# Mutating a minibinder against an Actinomadura PKD domain-containing protein

A methionine projects from a helix of the target, a PKD domain-containing protein from Actinomadura, into the face of a 63-residue minibinder. Beside it runs an arginine-bearing target strand, which pairs with the binder's second strand.

Target sequence: MFVTPPPKTPTADVVAMAWASFELPAPSPHTNPSGRSWVALPTYLWVDPSGWRPLRARAAVDGQTVTMTGTPRRVEWSLGDGAVGCDGPGTPYRPGGPPSNCSYAYRRSGSYTVTATAYYSVSWTCEGACDARGGTYGTFPVSASTSLTVQEIQTRTTG

Starting binder sequence: MKKEIGLLTFYLIDKNGKIVAKVIFEYYDDNIKSPEKAEQGLREYAEKKGLSLRVTRKDKKYQ

Computed backbone of the complex, before any changes:
Amino acid sequence: MFVTPPPKTPTADVVAMAWASFELPAPSPHTNPSGRSWVALPTYLWVDPSGWRPLRARAAVDGQTVTMTGTPRRVEWSLGDGAVGCDGPGTPYRPGGPPSNCSYAYRRSGSYTVTATAYYSVSWTCEGACDARGGTYGTFPVSASTSLTVQEIQTRTTG
Amino acid sequence: MKKEIGLLTFYLIDKNGKIVAKVIFEYYDDNIKSPEKAEQGLREYAEKKGLSLRVTRKDKKYQ
């Protein structure tokens, strides 16, 4: 029987320590028009751009340093009347500003819950005495909701 | 106005007082909830492993 050296901490456990500190913020969804829209009117969809940035954590154990990065990639919008996928945070509306890169035109009037689900890609790298140099940890959703009342545009007749 | 990047450093300490892990979490000044959530997550991890947690905060200018 051979005496084996004590096992080092597996890289997966160091990754778990980094993950334990990791918090992915919920998006802050917005529409324009705010709170109300109209059938066939493109409604702008966006999340606060201040939260659209990478997050990092590092864990160091037994000569291993894991750096974990969470990167927001896209927002899926559930609109009640339909759904829209957008590859970024959207474009906040400004008078005279650029056209929206993320919008939806409702087909039916109603009161809707509008839910934005931000998807974060989480990956890690490891330096030192690591079992592996990096990998994908997963893709993780975080959601938040707002309300929107959609009305029909009425054509006025003179008479 | 300057953006600030804060650093939270966590030390996991065994029953003999030995530091067994160091974890660094980066946060931004406009995301003030993240430091509290990061600390809570590591406290739960440390409790599960029978370890003590020590927290040191160090603020850092935007880079």

All structures and outcomes here are computed predictions, unverified by experiment. Each mutant is made from the running best, initially the starting binder.

## Mutant 1

Q: Does E26K make this a better binder?

A: No, a worse one is predicted. Binder Glu26, on the second strand, forms salt bridges with target Arg56 and Arg58. Lysine reverses the charge, probably repelling both, and the mutant cannot be placed reliably on the target.

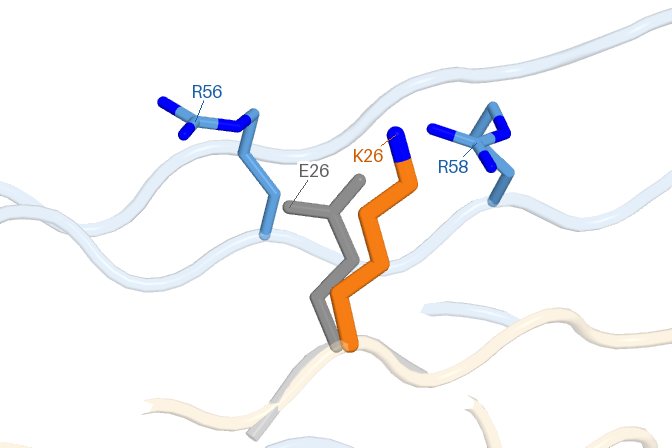
E26K overlaid on the earlier pose, with the old side chain gray, the new one orange, and target Arg56 and Arg58 blue. Only one of the repeated predictions is pictured each time, with dashes for its possible hydrogen bonds; a bond that most other predictions lack is treated as absent in the text.

## Mutant 2

Q: True or false: K22E+I24V+A38L strengthens binding.

A: False; predicted binding gets weaker. Binder Lys22 and Ile24 make backbone hydrogen bonds with target Ala60 and Arg58, while Ala38 on the binder helix rests against target Ser21. The mutant's placement is uncertain. Leucine may crowd the helices, but no mutation can be blamed individually.

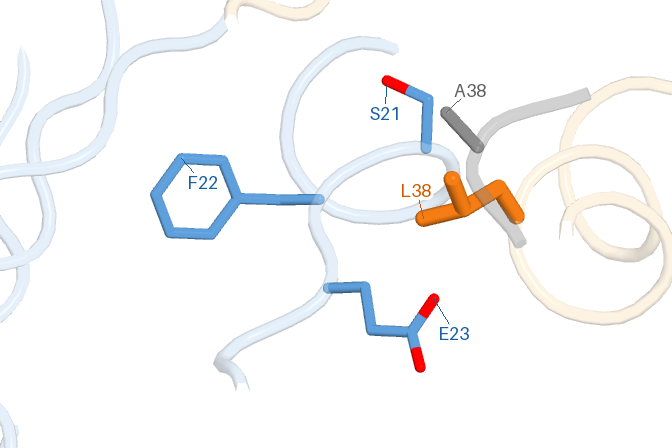
A38L beside target Ser21, Phe22 and Glu23.

## Mutant 3

Q: Does V23S reduce the binder's affinity?

A: Yes, it reduces the predicted affinity. Binder Val23, on the second strand, lies against target Ala59. Small, polar serine probably fills this nonpolar spot poorly, and no convincing complex emerges.

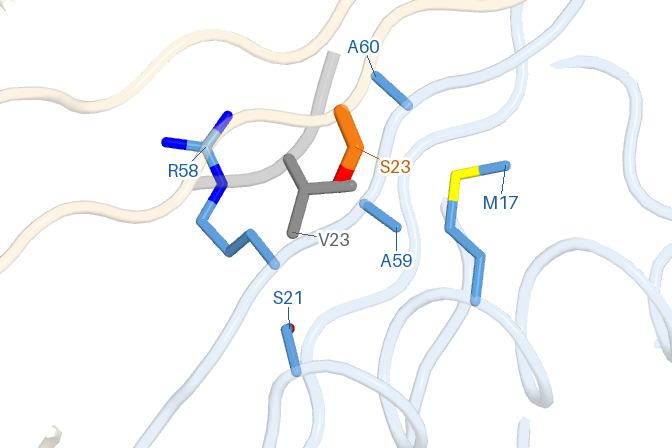
V23S among target Met17, Ser21 and Ala59.

## Mutant 4

Q: Does L42M leave affinity intact?

A: No, computed affinity actually increases. Like leucine, Met42 on the binder helix contacts target Ala20 and Ser21. Binder Phe10 now reaches that serine, while binder Ala38 eases away. Flexible methionine may let the surfaces settle more comfortably. This mutant becomes the running best.

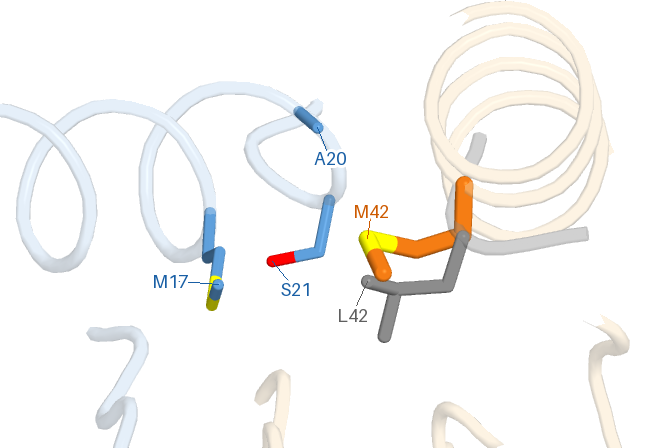
L42M facing target Met17, Ala20 and Ser21.

## Mutant 5

Q: Is E26D a neutral change for binding?

A: No, it is predicted to be detrimental. Binder Glu26 engages target Arg56 through backbone pairing, packing and a salt bridge. Aspartate keeps the charge but yields no dependable pose, suggesting that glutamate's extra reach matters too.

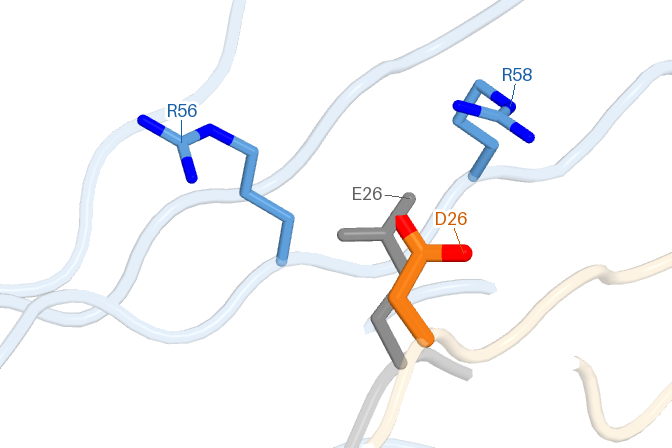
E26D near target Arg56 and Arg58.

## Mutant 6

Q: Does V23F make this a better binder?

A: No, a far worse one in the prediction. Binder Val23 sits between target Met17 and Ala59, and phenylalanine leaves the binding mode unresolved. Its ring is probably too bulky. Together with the serine result, this suggests a space for a compact nonpolar side chain.

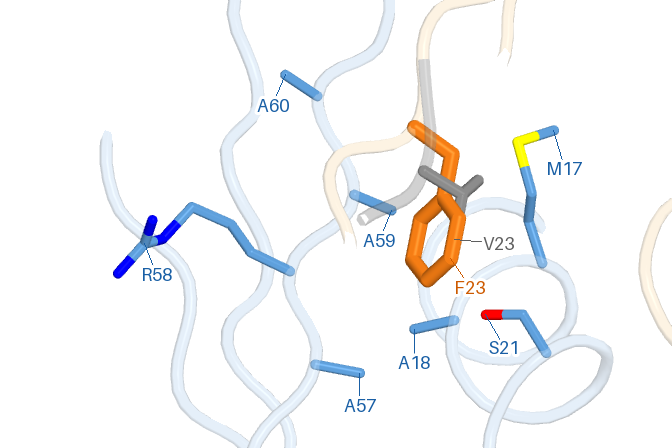
V23F among target Met17, Ala18, Ala57 and Ala59.

## Mutant 7

Q: True or false: G41Y strengthens binding.

A: False; modelled binding gets much weaker. Gly41 on the binder helix only grazes target Ala20. With tyrosine there is no trustworthy pose, perhaps because the ring cannot fit between the helices.

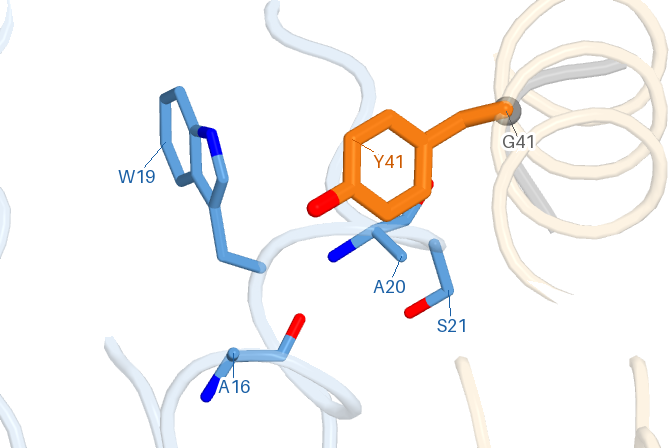
G41Y overlaid on the earlier pose, near target Ala16, Trp19 and Ala20.

## Mutant 8

Q: Does L12N reduce the binder's affinity?

A: Yes, expected affinity falls. Leu12, on the binder's first strand, nestles against target Met17, whereas asparagine hardly reaches it. Losing this nonpolar cover is the likely cost. Binder Lys3 also approaches the similarly charged target Arg53.

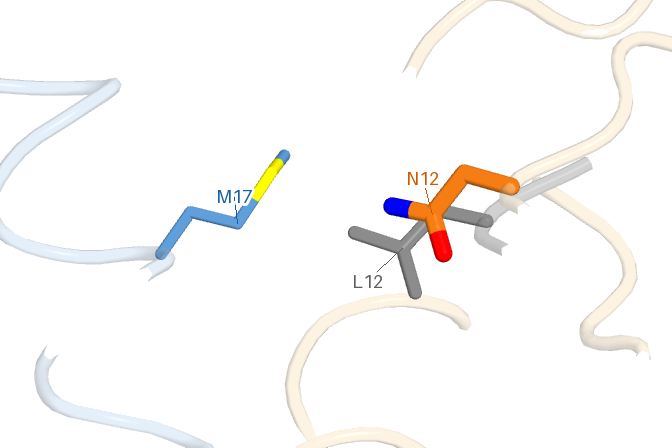
L12N beside target Met17.

## Mutant 9

Q: Does Y28D leave affinity intact?

A: No, predicted affinity drops. Binder Tyr28, on the second strand, lies against target Arg53 and Leu55. Aspartate trades that packing for a salt bridge to the arginine, which apparently cannot replace a broad aromatic surface.

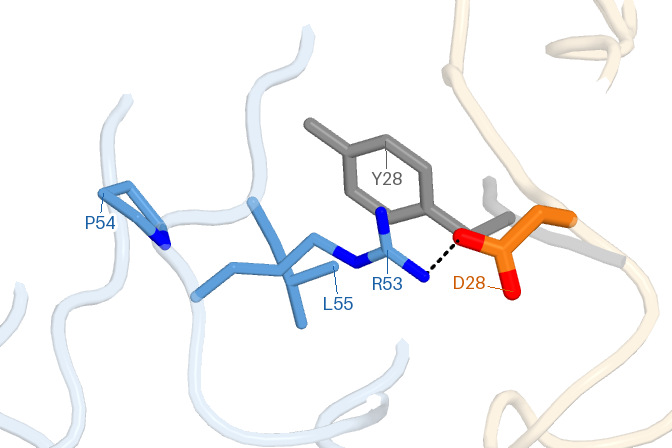
Y28D beside target Arg53, Pro54 and Leu55.

## Mutant 10

Q: Is A38S a neutral change for binding?

A: No, it is predicted to be beneficial. Binder Ala38 only brushes target Ala20, Ser21 and Glu23. Serine adds a hydroxyl that hydrogen-bonds to the backbone of target Ser21, plausibly securing the helix with little added bulk. A38S joins L42M in the running best.

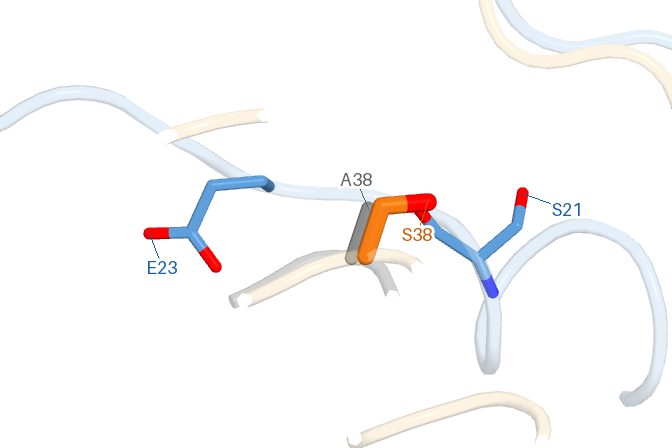
A38S near target Ser21 and Glu23.

## Mutant 11

Q: Does I5L+N31D+S34T make this a better binder?

A: Yes, a far better one is predicted. On the binder's first strand, Leu5 meets target Arg53, where isoleucine had no lasting contact. On its helix, Thr34 presses against target Glu23, which serine only skimmed. Binder loop residue 31 still just brushes target Pro25.

Elsewhere, binder Lys3 gains packing with target Ser50, and binder Glu26 gains a hydrogen bond to the backbone of target Arg56. Target Arg53 loses its salt bridge with binder Asp30 and now has the like charge of binder Lys2 nearby. Added packing may explain the gain, but no mutation is isolated. All three enter the running best.

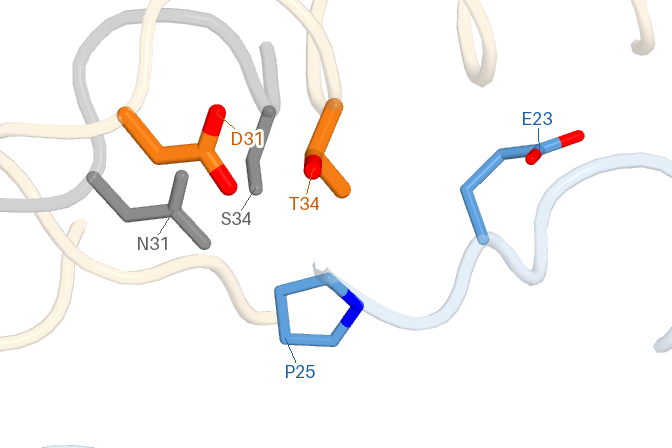
S34T+N31D near target Glu23 and Pro25.

## Mutant 12

Q: True or false: K22E strengthens binding.

A: False; predicted binding is essentially unchanged. Binder residue 22 pairs with target Ala60 through its backbone either way, which probably explains why charge matters little here. Binder Lys2's charge is no longer close to target Arg53, without evident benefit. The running best stays.

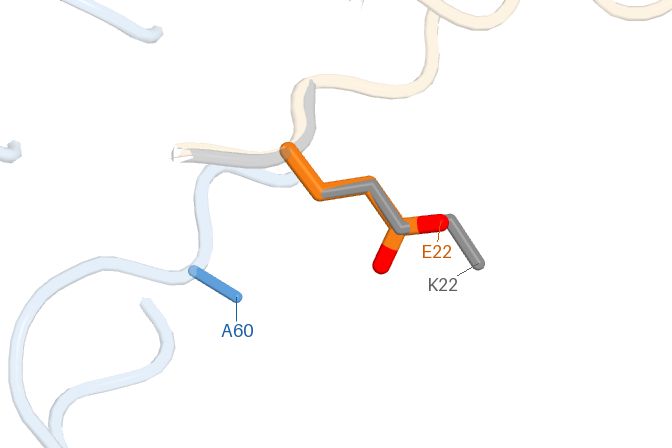
K22E beside target Ala60.

## Mutant 13

Q: Does K2L+I24S+F25A reduce the binder's affinity?

A: No, it leaves computed affinity about as it is. Binder Leu2 keeps contact with target Arg53, sheds the like charge and reaches target Ser50. Binder Ser24 preserves the backbone bond to target Arg58. Binder Ala25 still touches target Ser21 but loses Phe22 and Glu23. Gains and losses may cancel, and none of these mutations is kept.

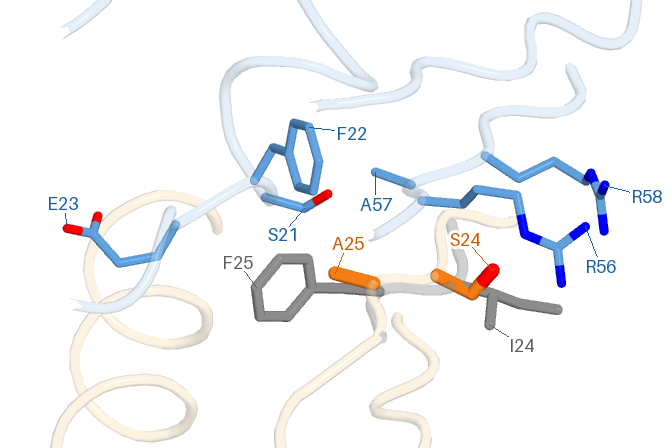
F25A+I24S near target Ser21, Phe22, Glu23 and Arg58.

## Mutant 14

Q: Does K3Q+L12M+E26R leave affinity intact?

A: No, predicted affinity drops sharply. In the running best, binder Lys3 hydrogen-bonds with target Ser50 and Arg53, binder Leu12 covers target Met17, and binder Glu26 pairs with target Arg56. The mutant has no reliable placement. Arginine facing arginine is a likely cause, echoing E26K, though the other mutations may contribute.

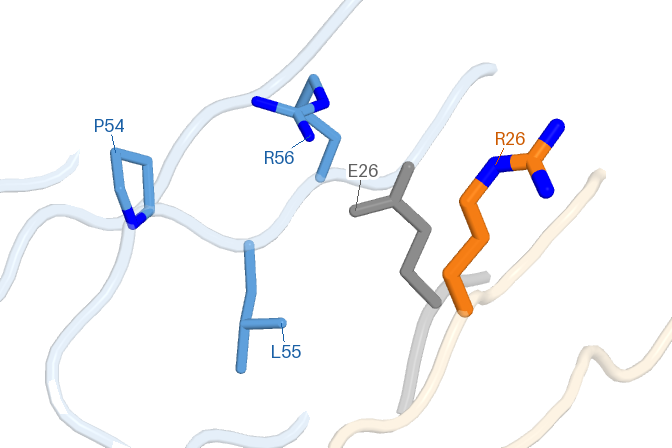
E26R overlaid on the earlier pose, near target Pro54, Leu55 and Arg56.

## Mutant 15

Q: Is L5A+I24L+K37L a neutral change for binding?

A: No, it is predicted to be strongly detrimental. Binder Ala5 scarcely reaches target Arg53, while binder Leu24 keeps the backbone bond to target Arg58 and binder Leu37 still contacts target Glu23. Binder Glu26 loses its added bond to the target Arg56 backbone, and binder Lys2's charge moves away from target Arg53. Lost leucine packing may matter, but these modest shifts do not clearly explain so large a drop.

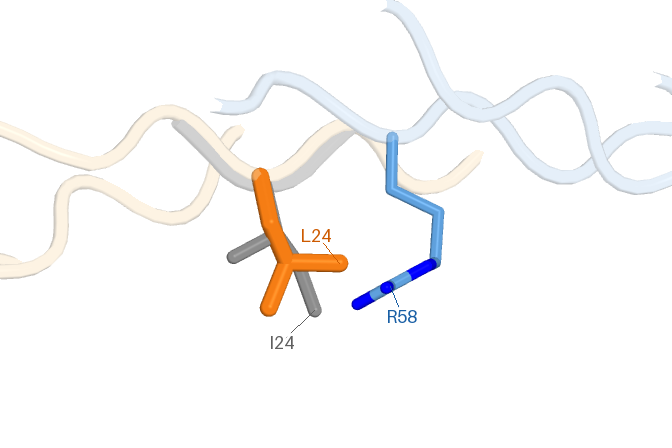
I24L beside target Arg58.

## Mutant 16

Q: Does K3R+F25Q+M42I make this a better binder?

A: No, a worse one is expected. Binder Arg3 still touches target Ser50 but loses the hydrogen bonds to it and Arg53. Binder Gln25 retains target Phe22 but loses Ser21 and Glu23. Binder Ile42 keeps target Ser21 and swaps packing against Ala20 for a backbone hydrogen bond. Binder Lys2's charge again leaves target Arg53. The lost contacts probably outweigh the gains, though individual effects cannot be separated.

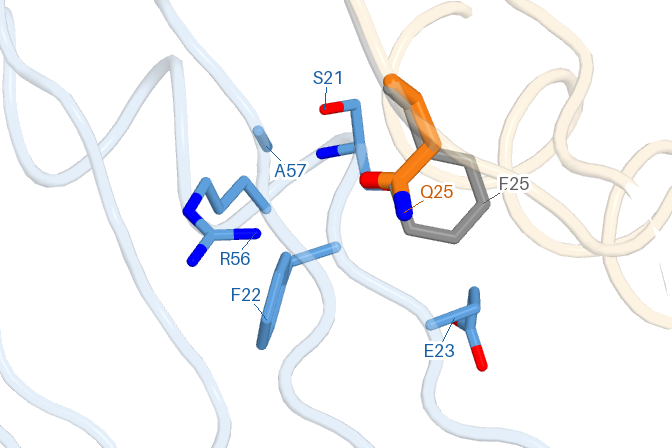
F25Q near target Ser21, Phe22 and Glu23.

## What this target wants

The overall best is mutant 11, which carries I5L+N31D+S34T+A38S+L42M and is predicted to bind far better than the start, with a confidently modelled interface.

Final binder sequence: MKKELGLLTFYLIDKNGKIVAKVIFEYYDDDIKTPEKSEQGMREYAEKKGLSLRVTRKDKKYQ

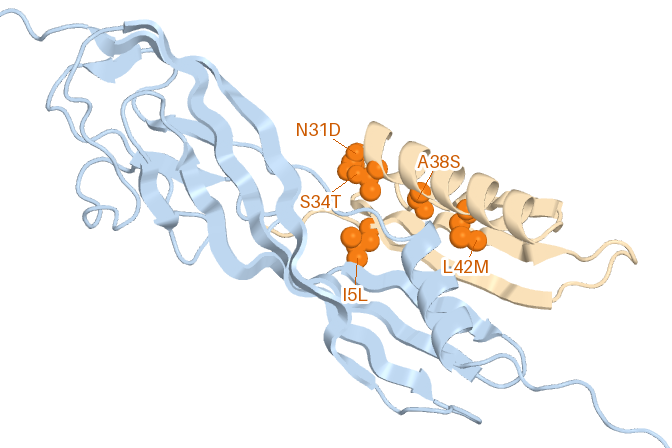
The final complex, with the target pale blue, the binder pale orange and side chains that differ from the start as orange spheres.

The predictions favor a binder strand whose backbone at positions 22, 24 and 26 pairs with target Ala60, Arg58 and Arg56. Position 22 accepts either charge, but 26 appears to need glutamate's charge and length. Around target Met17, they favor nonpolar binder Leu12 and compact Val23. Against target Arg53, they favor packing from aromatic binder Tyr28 and probably Leu5.

On the binder helix, they favor flexible Met42, tiny Gly41 and hydrogen-bonding Ser38 opposite target Ala20 and Ser21, and possibly binder Thr34 against target Glu23. The binder changes to avoid are bulk at 23 or 41, small polar residues at 12 or 23, aspartate at 28, and a positive or shortened side chain at 26.